The starting design is an antibody Fv set against a PilZ domain-containing protein from Alphaproteobacteria. Every structure and binding outcome here is computed, and none is measured.

Target: METVDEALNAKLIACWQAALNTDDPEESQRWVEMAEWLSHRGDIPMPPPEPATSRRRVSDERRRFPRVPVRSPALLALEGRVLRGETLNLSRTGACFMFTDQNDLGEGETGSFTVQGWLEDRPALVLAVEPGMLRLRFADR

Starting design: VH: QVQLVQSGAEVKKPGASVKVSCKAFGYNFKTSIIHWVRQAPGQGLEWVGWIIGGSGLTNYAQKFQGRVTMTRDTSISTAYMELSRLRSDDTAVYYCARLDHDYDVLDIWGQGTMVTVSS VL: DIQMTQSPSSVSASVGDRVTIACRASESIYNDLNWYQQRPGKAPQLLIYAASRLHSGVPSRFSGSGSGTDFTLTINSLQPEDFATYYCQQDSKLPYTFGGGTKLEIK

Co-folded model of the target and the binder:
Amino acid sequence: METVDEALNAKLIACWQAALNTDDPEESQRWVEMAEWLSHRGDIPMPPPEPATSRRRVSDERRRFPRVPVRSPALLALEGRVLRGETLNLSRTGACFMFTDQNDLGEGETGSFTVQGWLEDRPALVLAVEPGMLRLRFADR
Amino acid sequence: QVQLVQSGAEVKKPGASVKVSCKAFGYNFKTSIIHWVRQAPGQGLEWVGWIIGGSGLTNYAQKFQGRVTMTRDTSISTAYMELSRLRSDDTAVYYCARLDHDYDVLDIWGQGTMVTVSS
Amino acid sequence: DIQMTQSPSSVSASVGDRVTIACRASESIYNDLNWYQQRPGKAPQLLIYAASRLHSGVPSRFSGSGSGTDFTLTINSLQPEDFATYYCQQDSKLPYTFGGGTKLEIK
């Protein structure tokens, strides 16, 4: 039982890795759909979607790359400070990042974003700030 | 309501510099990525680089590295592109354009600034 | 850099005609292909993004198709306001690169 659950979780993570590692938005979507199918068949609950923000700009239908529900330790290194927390999701082009630090962080700041096991030192732009949460766009494109 | 308004035409001699401005209206400049694209007379379009309004982070096309400097003034929602050591083949209309973050498309363009470099 | 080759370089057509314009990328750009219209003396205006999606306010007589390296812009039932120059552009990799343009002239 535990071994079967571990094998299904590994396949799920592999699908998310593949979705994040392709430059093809349609291939990325196919990997996300495979992950959803595996989760359903394996009775593995998907993490809840990101909370609604005060600035909801894009429906899922308009995003070029899908978000995958990676929940992993992360940090955002800004000039003179580091925010630590965890991701709610990642895509090829962005992330939603929860943190416990406060204040003075504003839309338009840039920094270096690292997600344990997924990405390292990726430049990121803060698109939206909510209590305890950031929406990031990666700035290497 | 959303628009980009650029500075007026410039005439320069070879070896000089030019600084073109691009003022944003009706949207959040701090999270904006402003691209610069030029078009020589009778020619196609050429990407120069981009700047992030809030942080000032830049990315320049390799062709312009060392000659272009992009800056901004967030208090007046204005981006700038400065091109130095001008040559006659820098004669072009210079456009600024806003990136839509969801689809990575240049959806709003300034009216263009003609820069003429002549002896 | 990704080279974008556009054809034809010019086309002469009448109001009501159907026109197609081709764009080829030197390597796969997936669906990362945009189409712009530029009228004389004006800035480019976005028509199509992601190869086939119409930008807001663009008439339905415009359509885009293709993926990978080969793309087509089609204008059905040309109108007088459609006589302009059309550019394809890839946004798969920096630097962004544009096709050489197709000038659409009234016959």

Binder residues carry H: (heavy) or L: (light) and are numbered sequentially along each chain; target residues have no prefix. CDR-H1 and CDR-H2 cover target strands bearing T110, L125 and L127. CDR-H3 and the light chain face a group of arginines, with salt bridges from H:D104 to R137 and from L:D32 and L:D91 to R64. Each design edits the incumbent, the best design so far.

## Design 1: H:L57G/H:Y103G

H:L57 rests against T110, while H:Y103 lies on R62 and hydrogen-bonds to R64 through its backbone. Replacing both with glycine yields a far looser predicted binder. No reliable pose emerges; lost packing and greater loop flexibility are plausible causes.

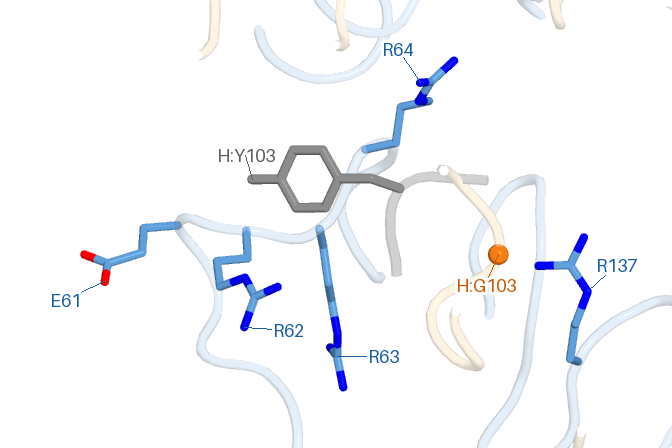
H:Y103G is laid onto the earlier pose near R62, R63 and R64, with the old side chain gray, the new residue orange and target residues blue. In every panel, a dashed line is a polar contact in that particular model; some don't hold up in repeat predictions, and the text doesn't count them.

## Design 2: H:T31V/L:D32N

H:T31 contacts E107 and L127, and L:D32 pairs with R64. The edits are predicted to favor binding, and this design becomes the incumbent.

H:V31 keeps both contacts, with a nonpolar side chain that may suit L127. L:N32 hydrogen-bonds to R64, R141 and the D23 backbone, while R64 gains bonds to L:N34 and the H:D104 backbone. An amide both donates and accepts hydrogen bonds, which may suit this site of mixed charge, though neither edit is tested alone.

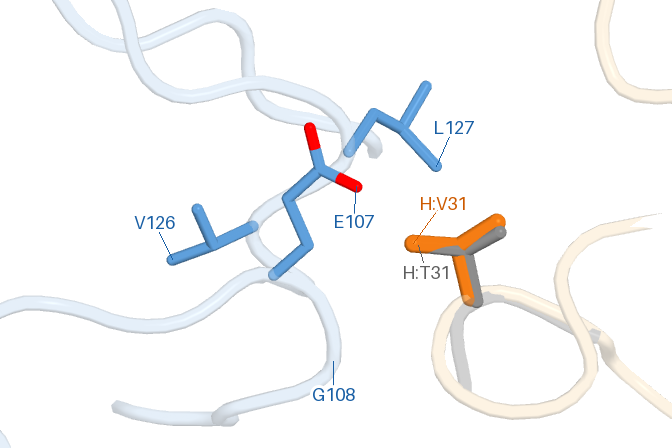
H:T31V is shown with E107 and L127.

## Design 3: H:S55R/H:L57G/L:A50V

H:S55 hydrogen-bonds to G108 and T110, H:L57 covers T110, and L:A50 grazes R64. Think of these edits as a predicted downgrade to binding.

H:R55 gains a salt bridge to E109, and L:V50 meets P25 and R64. However, the serine's hydrogen bonds, the leucine's packing and several light-chain contacts disappear, probably outweighing those gains.

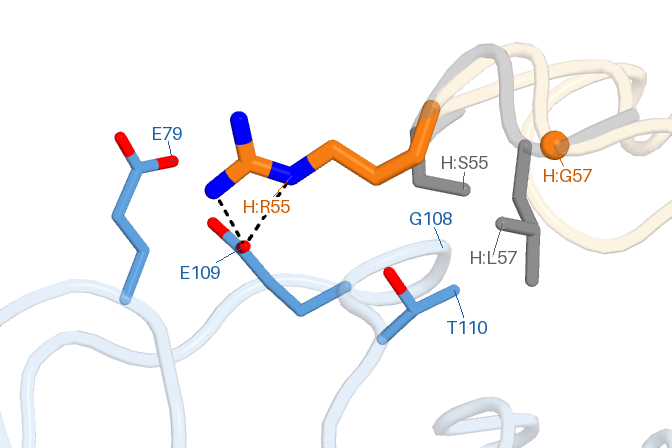
H:S55R/H:L57G is shown with G108, E109 and T110.

## Design 4: H:N28Y/H:S55L/H:D104W

H:N28 hydrogen-bonds to E107, H:S55 to G108 and T110, and H:D104 engages R64 and R137. Carrying these edits, the modelled complex appears far less stable than the incumbent. Its pose is uncertain, but three small polar side chains have become bulky, and tryptophan cannot replace the salt bridge to R137.

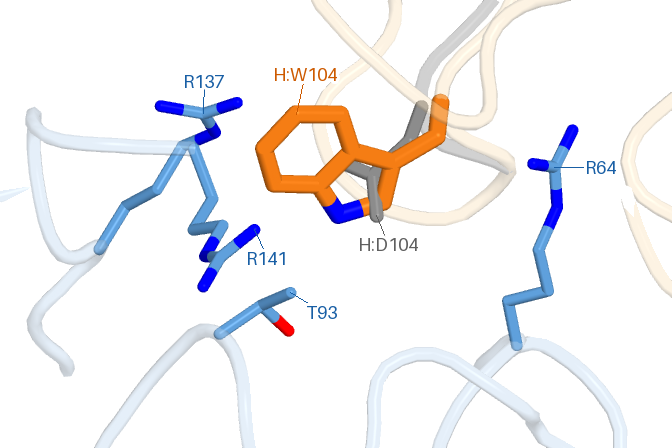
H:D104W is shown with R64, R137 and R141.

## Design 5: H:D102R/L:Y30R/L:D91N

H:D102 forms salt bridges with R56 and R62, as L:D91 does with R64 and R141; L:Y30 lies against D23 and D24. The prediction: a worse binder.

The antibody adopts a different pose, with H:R102 on W37, L:R30 skimming T3 and D5, and L:N91 near A7 and R41. Removing two acids and adding two bases probably makes the arginine-rich site less hospitable.

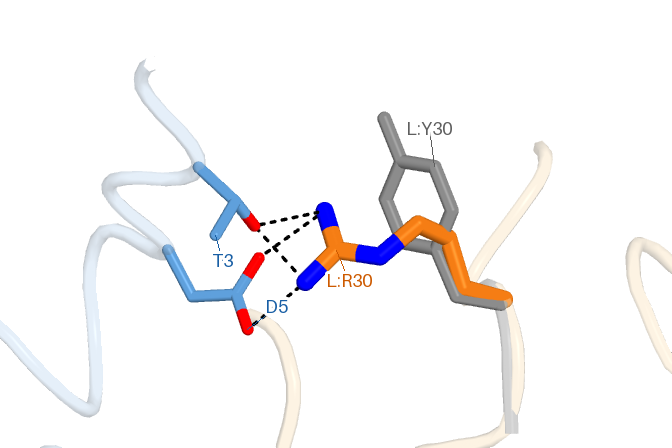
L:Y30R is shown near T3 and D5, with the old binder laid onto the new pose.

## Design 6: H:I33G/H:Y103W

H:I33 sits against L125, and H:Y103 contacts R62 and R64. Applied to the incumbent, the pair yields a far looser binder in the prediction. The antibody cannot be placed reliably, so a cavity beside L125 and crowding by tryptophan both remain possible explanations.

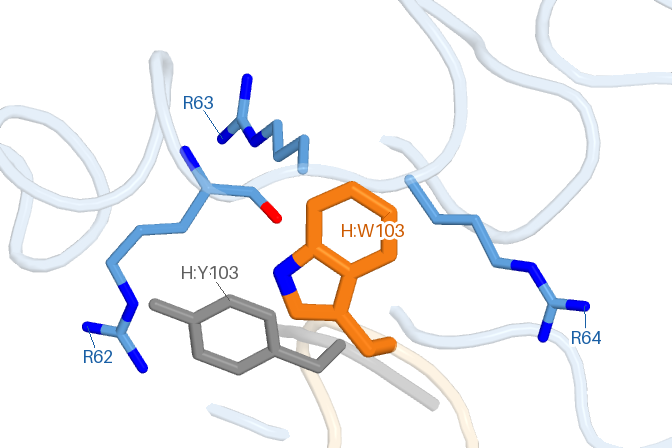
H:Y103W is shown with R62, R63 and R64.

## Design 7: H:I52V/H:Y103P/L:S92T

H:I52 covers T110 and L125, H:Y103 contacts R62 and R64, and L:S92 brushes R141. The combination is computed to be favorable for binding and becomes the incumbent.

H:V52 and L:T92 keep their predecessors' contacts. H:P103 retains the backbone bond to R64 and adds packing there, while H:I33 reaches R137, although L:N32 and L:N34 lose their bonds to R64. Proline may steady the loop, but the contacts alone do not explain the gain.

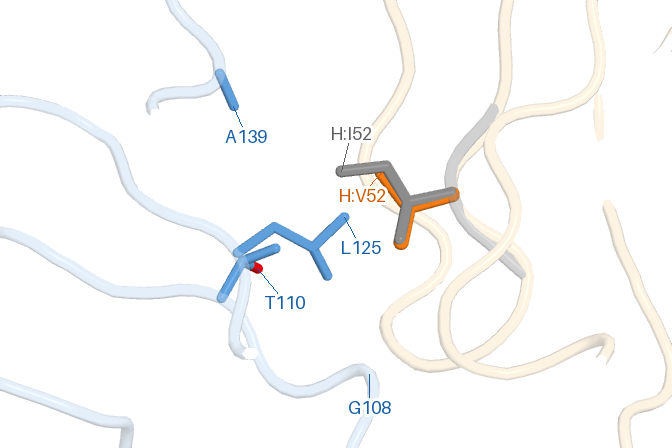
H:I52V is shown with T110 and L125.

## Design 8: H:H101F/H:P103Y/L:N32S

H:H101 touches L127 and hydrogen-bonds to R137, H:P103 lies against R62 and R64, and L:N32 contacts P25 and the D23 backbone. Think of this set as an expected downgrade to binding.

H:F101 adds packing with L125 but loses the R137 hydrogen bond. H:Y103 retains only R62, and L:S32 bonds to R64 instead of D23. These losses may matter more than a new salt bridge from H:D104 to R64.

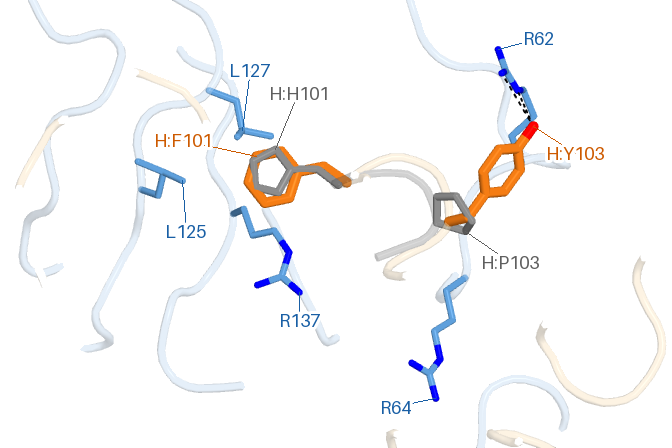
H:H101F/H:P103Y is shown with R62, R64, L125, L127 and R137.

## Design 9: H:V52I/H:P103L

H:V52 contacts T110 and L125, and H:P103 contacts R62 and R64. With these edits, the modelled complex appears about as stable as the incumbent, which stays in place.

H:I52 covers the same residues. H:L103 keeps the backbone bond to R64 without packing there, and H:I33 loses R137, but H:D102 gains bonds to R62 and R64. The changes seem to balance.

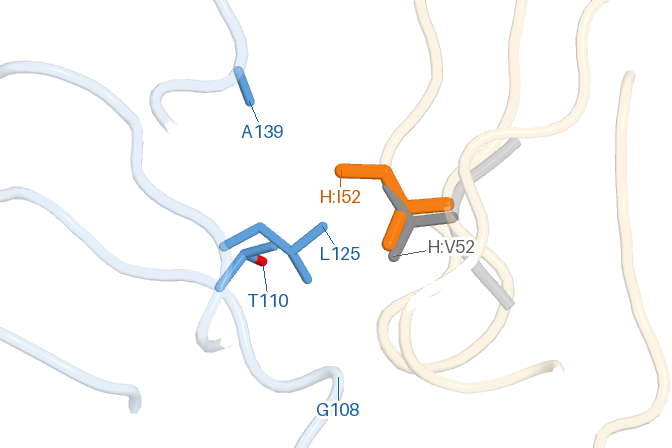
H:V52I is shown with T110 and L125.

## Design 10: H:P103L/H:D104E/L:D91S

H:P103 rests on R62 and R64, H:D104 bonds to R64 and R137, and L:D91 pairs with R64. The prediction: a better binder, and the new incumbent.

H:E104 forms salt bridges with both R137 and R141, plausibly because glutamate reaches one methylene farther. H:L103 lies on R62, which gains a salt bridge to H:D102, while L:S91 only grazes R64 and R141. The set thus tolerates losing a salt bridge, though no single edit can take the credit.

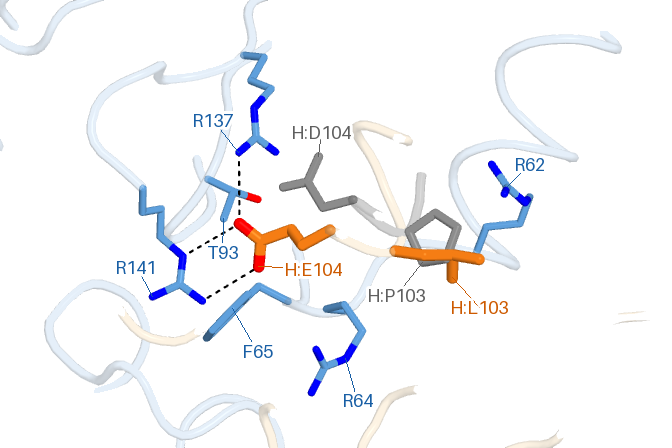
H:D104E/H:P103L is shown with R62, R64, R137 and R141.

## Design 11: H:E104D/L:N32D

H:E104 spans R137 and R141, and L:N32 hydrogen-bonds to R64 and the D23 backbone. Restoring both starting residues yields a far looser predicted binder.

H:D104 reaches only R137. L:D32 forms salt bridges with R64 and R141 but loses D23, and L:T92 loses its contacts with D23 and R141. Added negative charge does not suffice here; reach and hydrogen-bond geometry probably matter too.

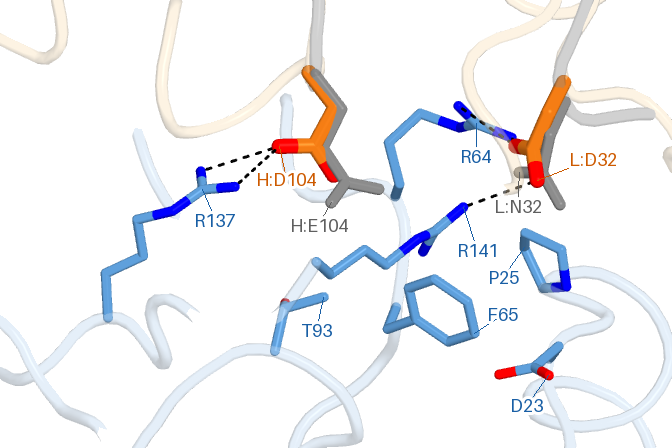
H:E104D/L:N32D is shown with D23, R64, R137 and R141.

## Design 12: H:I33E/H:L99F/L:N32Y

H:I33 contacts L125, H:L99 lightly meets R137, and L:N32 links D23 and R64. These edits are predicted to be strongly unfavorable for binding. There is no dependable pose to inspect, but a charge beside nonpolar L125 or crowding by either ring could be responsible.

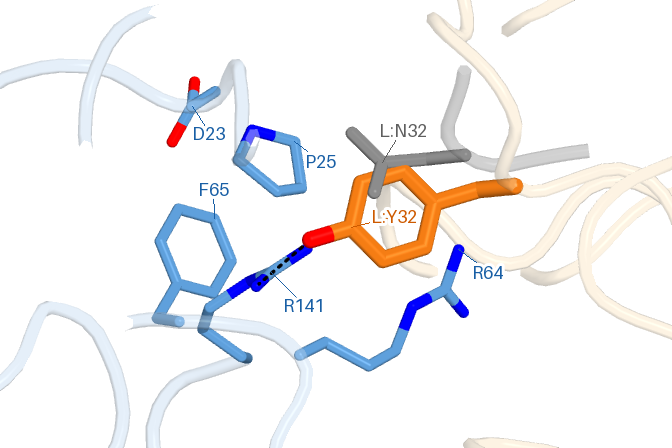
L:N32Y is shown with D23, P25, R64 and R141.

## Design 13: H:L99E/L:Y30H/L:A50E

H:L99 brushes R137, L:Y30 covers D23 and D24, and L:A50 sits against R64. Think of these edits as a large predicted downgrade. The placement is unresolved, leaving the cause unclear. Acids near arginines look attractive, but burying one without a well-aligned partner can be costly.

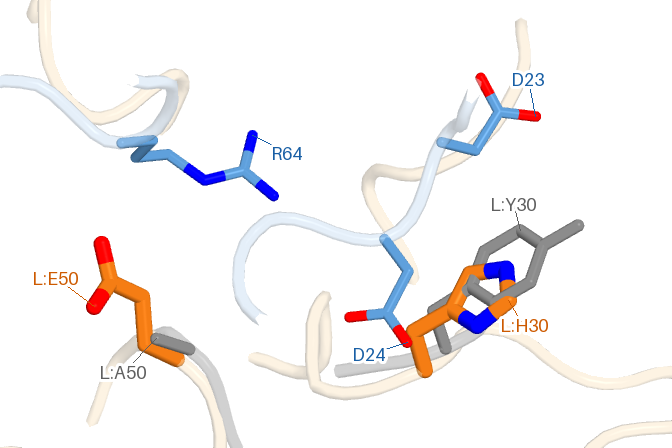
L:Y30H/L:A50E is shown with D23, D24 and R64.

## Design 14: H:S55Y/H:D102Y/L:N32W

H:S55 bonds to G108 and T110, H:D102 to S59, R62 and R64, and L:N32 to D23 and R64. Carrying three new aromatics, the computed complex appears far less stable than the incumbent. No trustworthy pose results, perhaps because large rings cannot reproduce these close polar contacts.

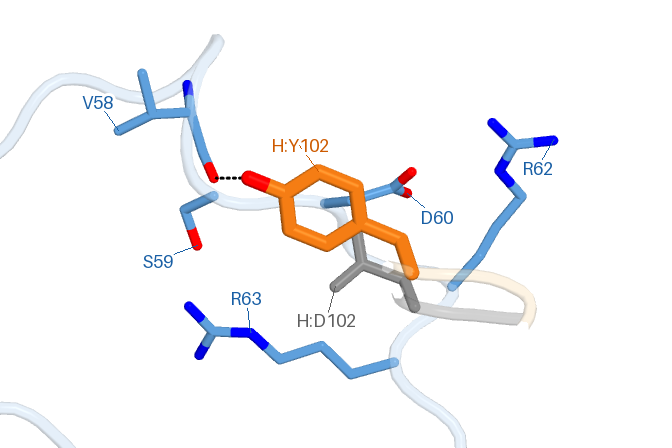
H:D102Y is shown with S59, R62 and R63.

## What the predictions favor

Design 10 is the best overall and is predicted to bind far better than the start. It carries H:T31V/H:I52V/H:Y103L/H:D104E and L:D32N/L:D91S/L:S92T.

Final design: VH: QVQLVQSGAEVKKPGASVKVSCKAFGYNFKVSIIHWVRQAPGQGLEWVGWIVGGSGLTNYAQKFQGRVTMTRDTSISTAYMELSRLRSDDTAVYYCARLDHDLEVLDIWGQGTMVTVSS VL: DIQMTQSPSSVSASVGDRVTIACRASESIYNNLNWYQQRPGKAPQLLIYAASRLHSGVPSRFSGSGSGTDFTLTINSLQPEDFATYYCQQSTKLPYTFGGGTKLEIK

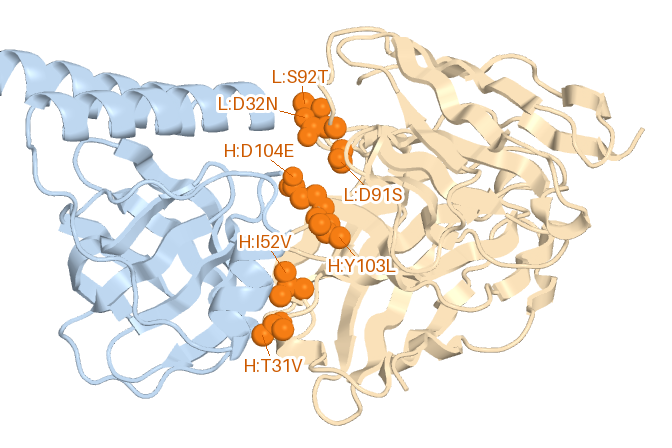
The whole final complex shows the target in pale blue, the binder in pale orange and the side chains that differ from the start as orange spheres.

Because the edits come in groups, preferences at single positions are inferences. Over T110, L125 and L127, the predictions favor aliphatic side chains: valine at H:31, isoleucine at H:33, valine or isoleucine at H:52 and leucine at H:57. Alongside them, H:S55 and H:H101 supply hydrogen bonds.

Among the arginines, they favor well-placed acids, with H:D100 and H:D102 facing R62 and H:E104 spanning R137 and R141. Leucine or proline suits H:103, and a neutral amide at L:32 links R64 to the D23 backbone.

They disfavor combinations that cut packing residues to glycine, put bulky groups at H:55, H:102, H:104 or L:32, or bring positive charge toward the arginines. Combinations that put acids at the nonpolar positions H:33, H:99 and L:50 also fare poorly.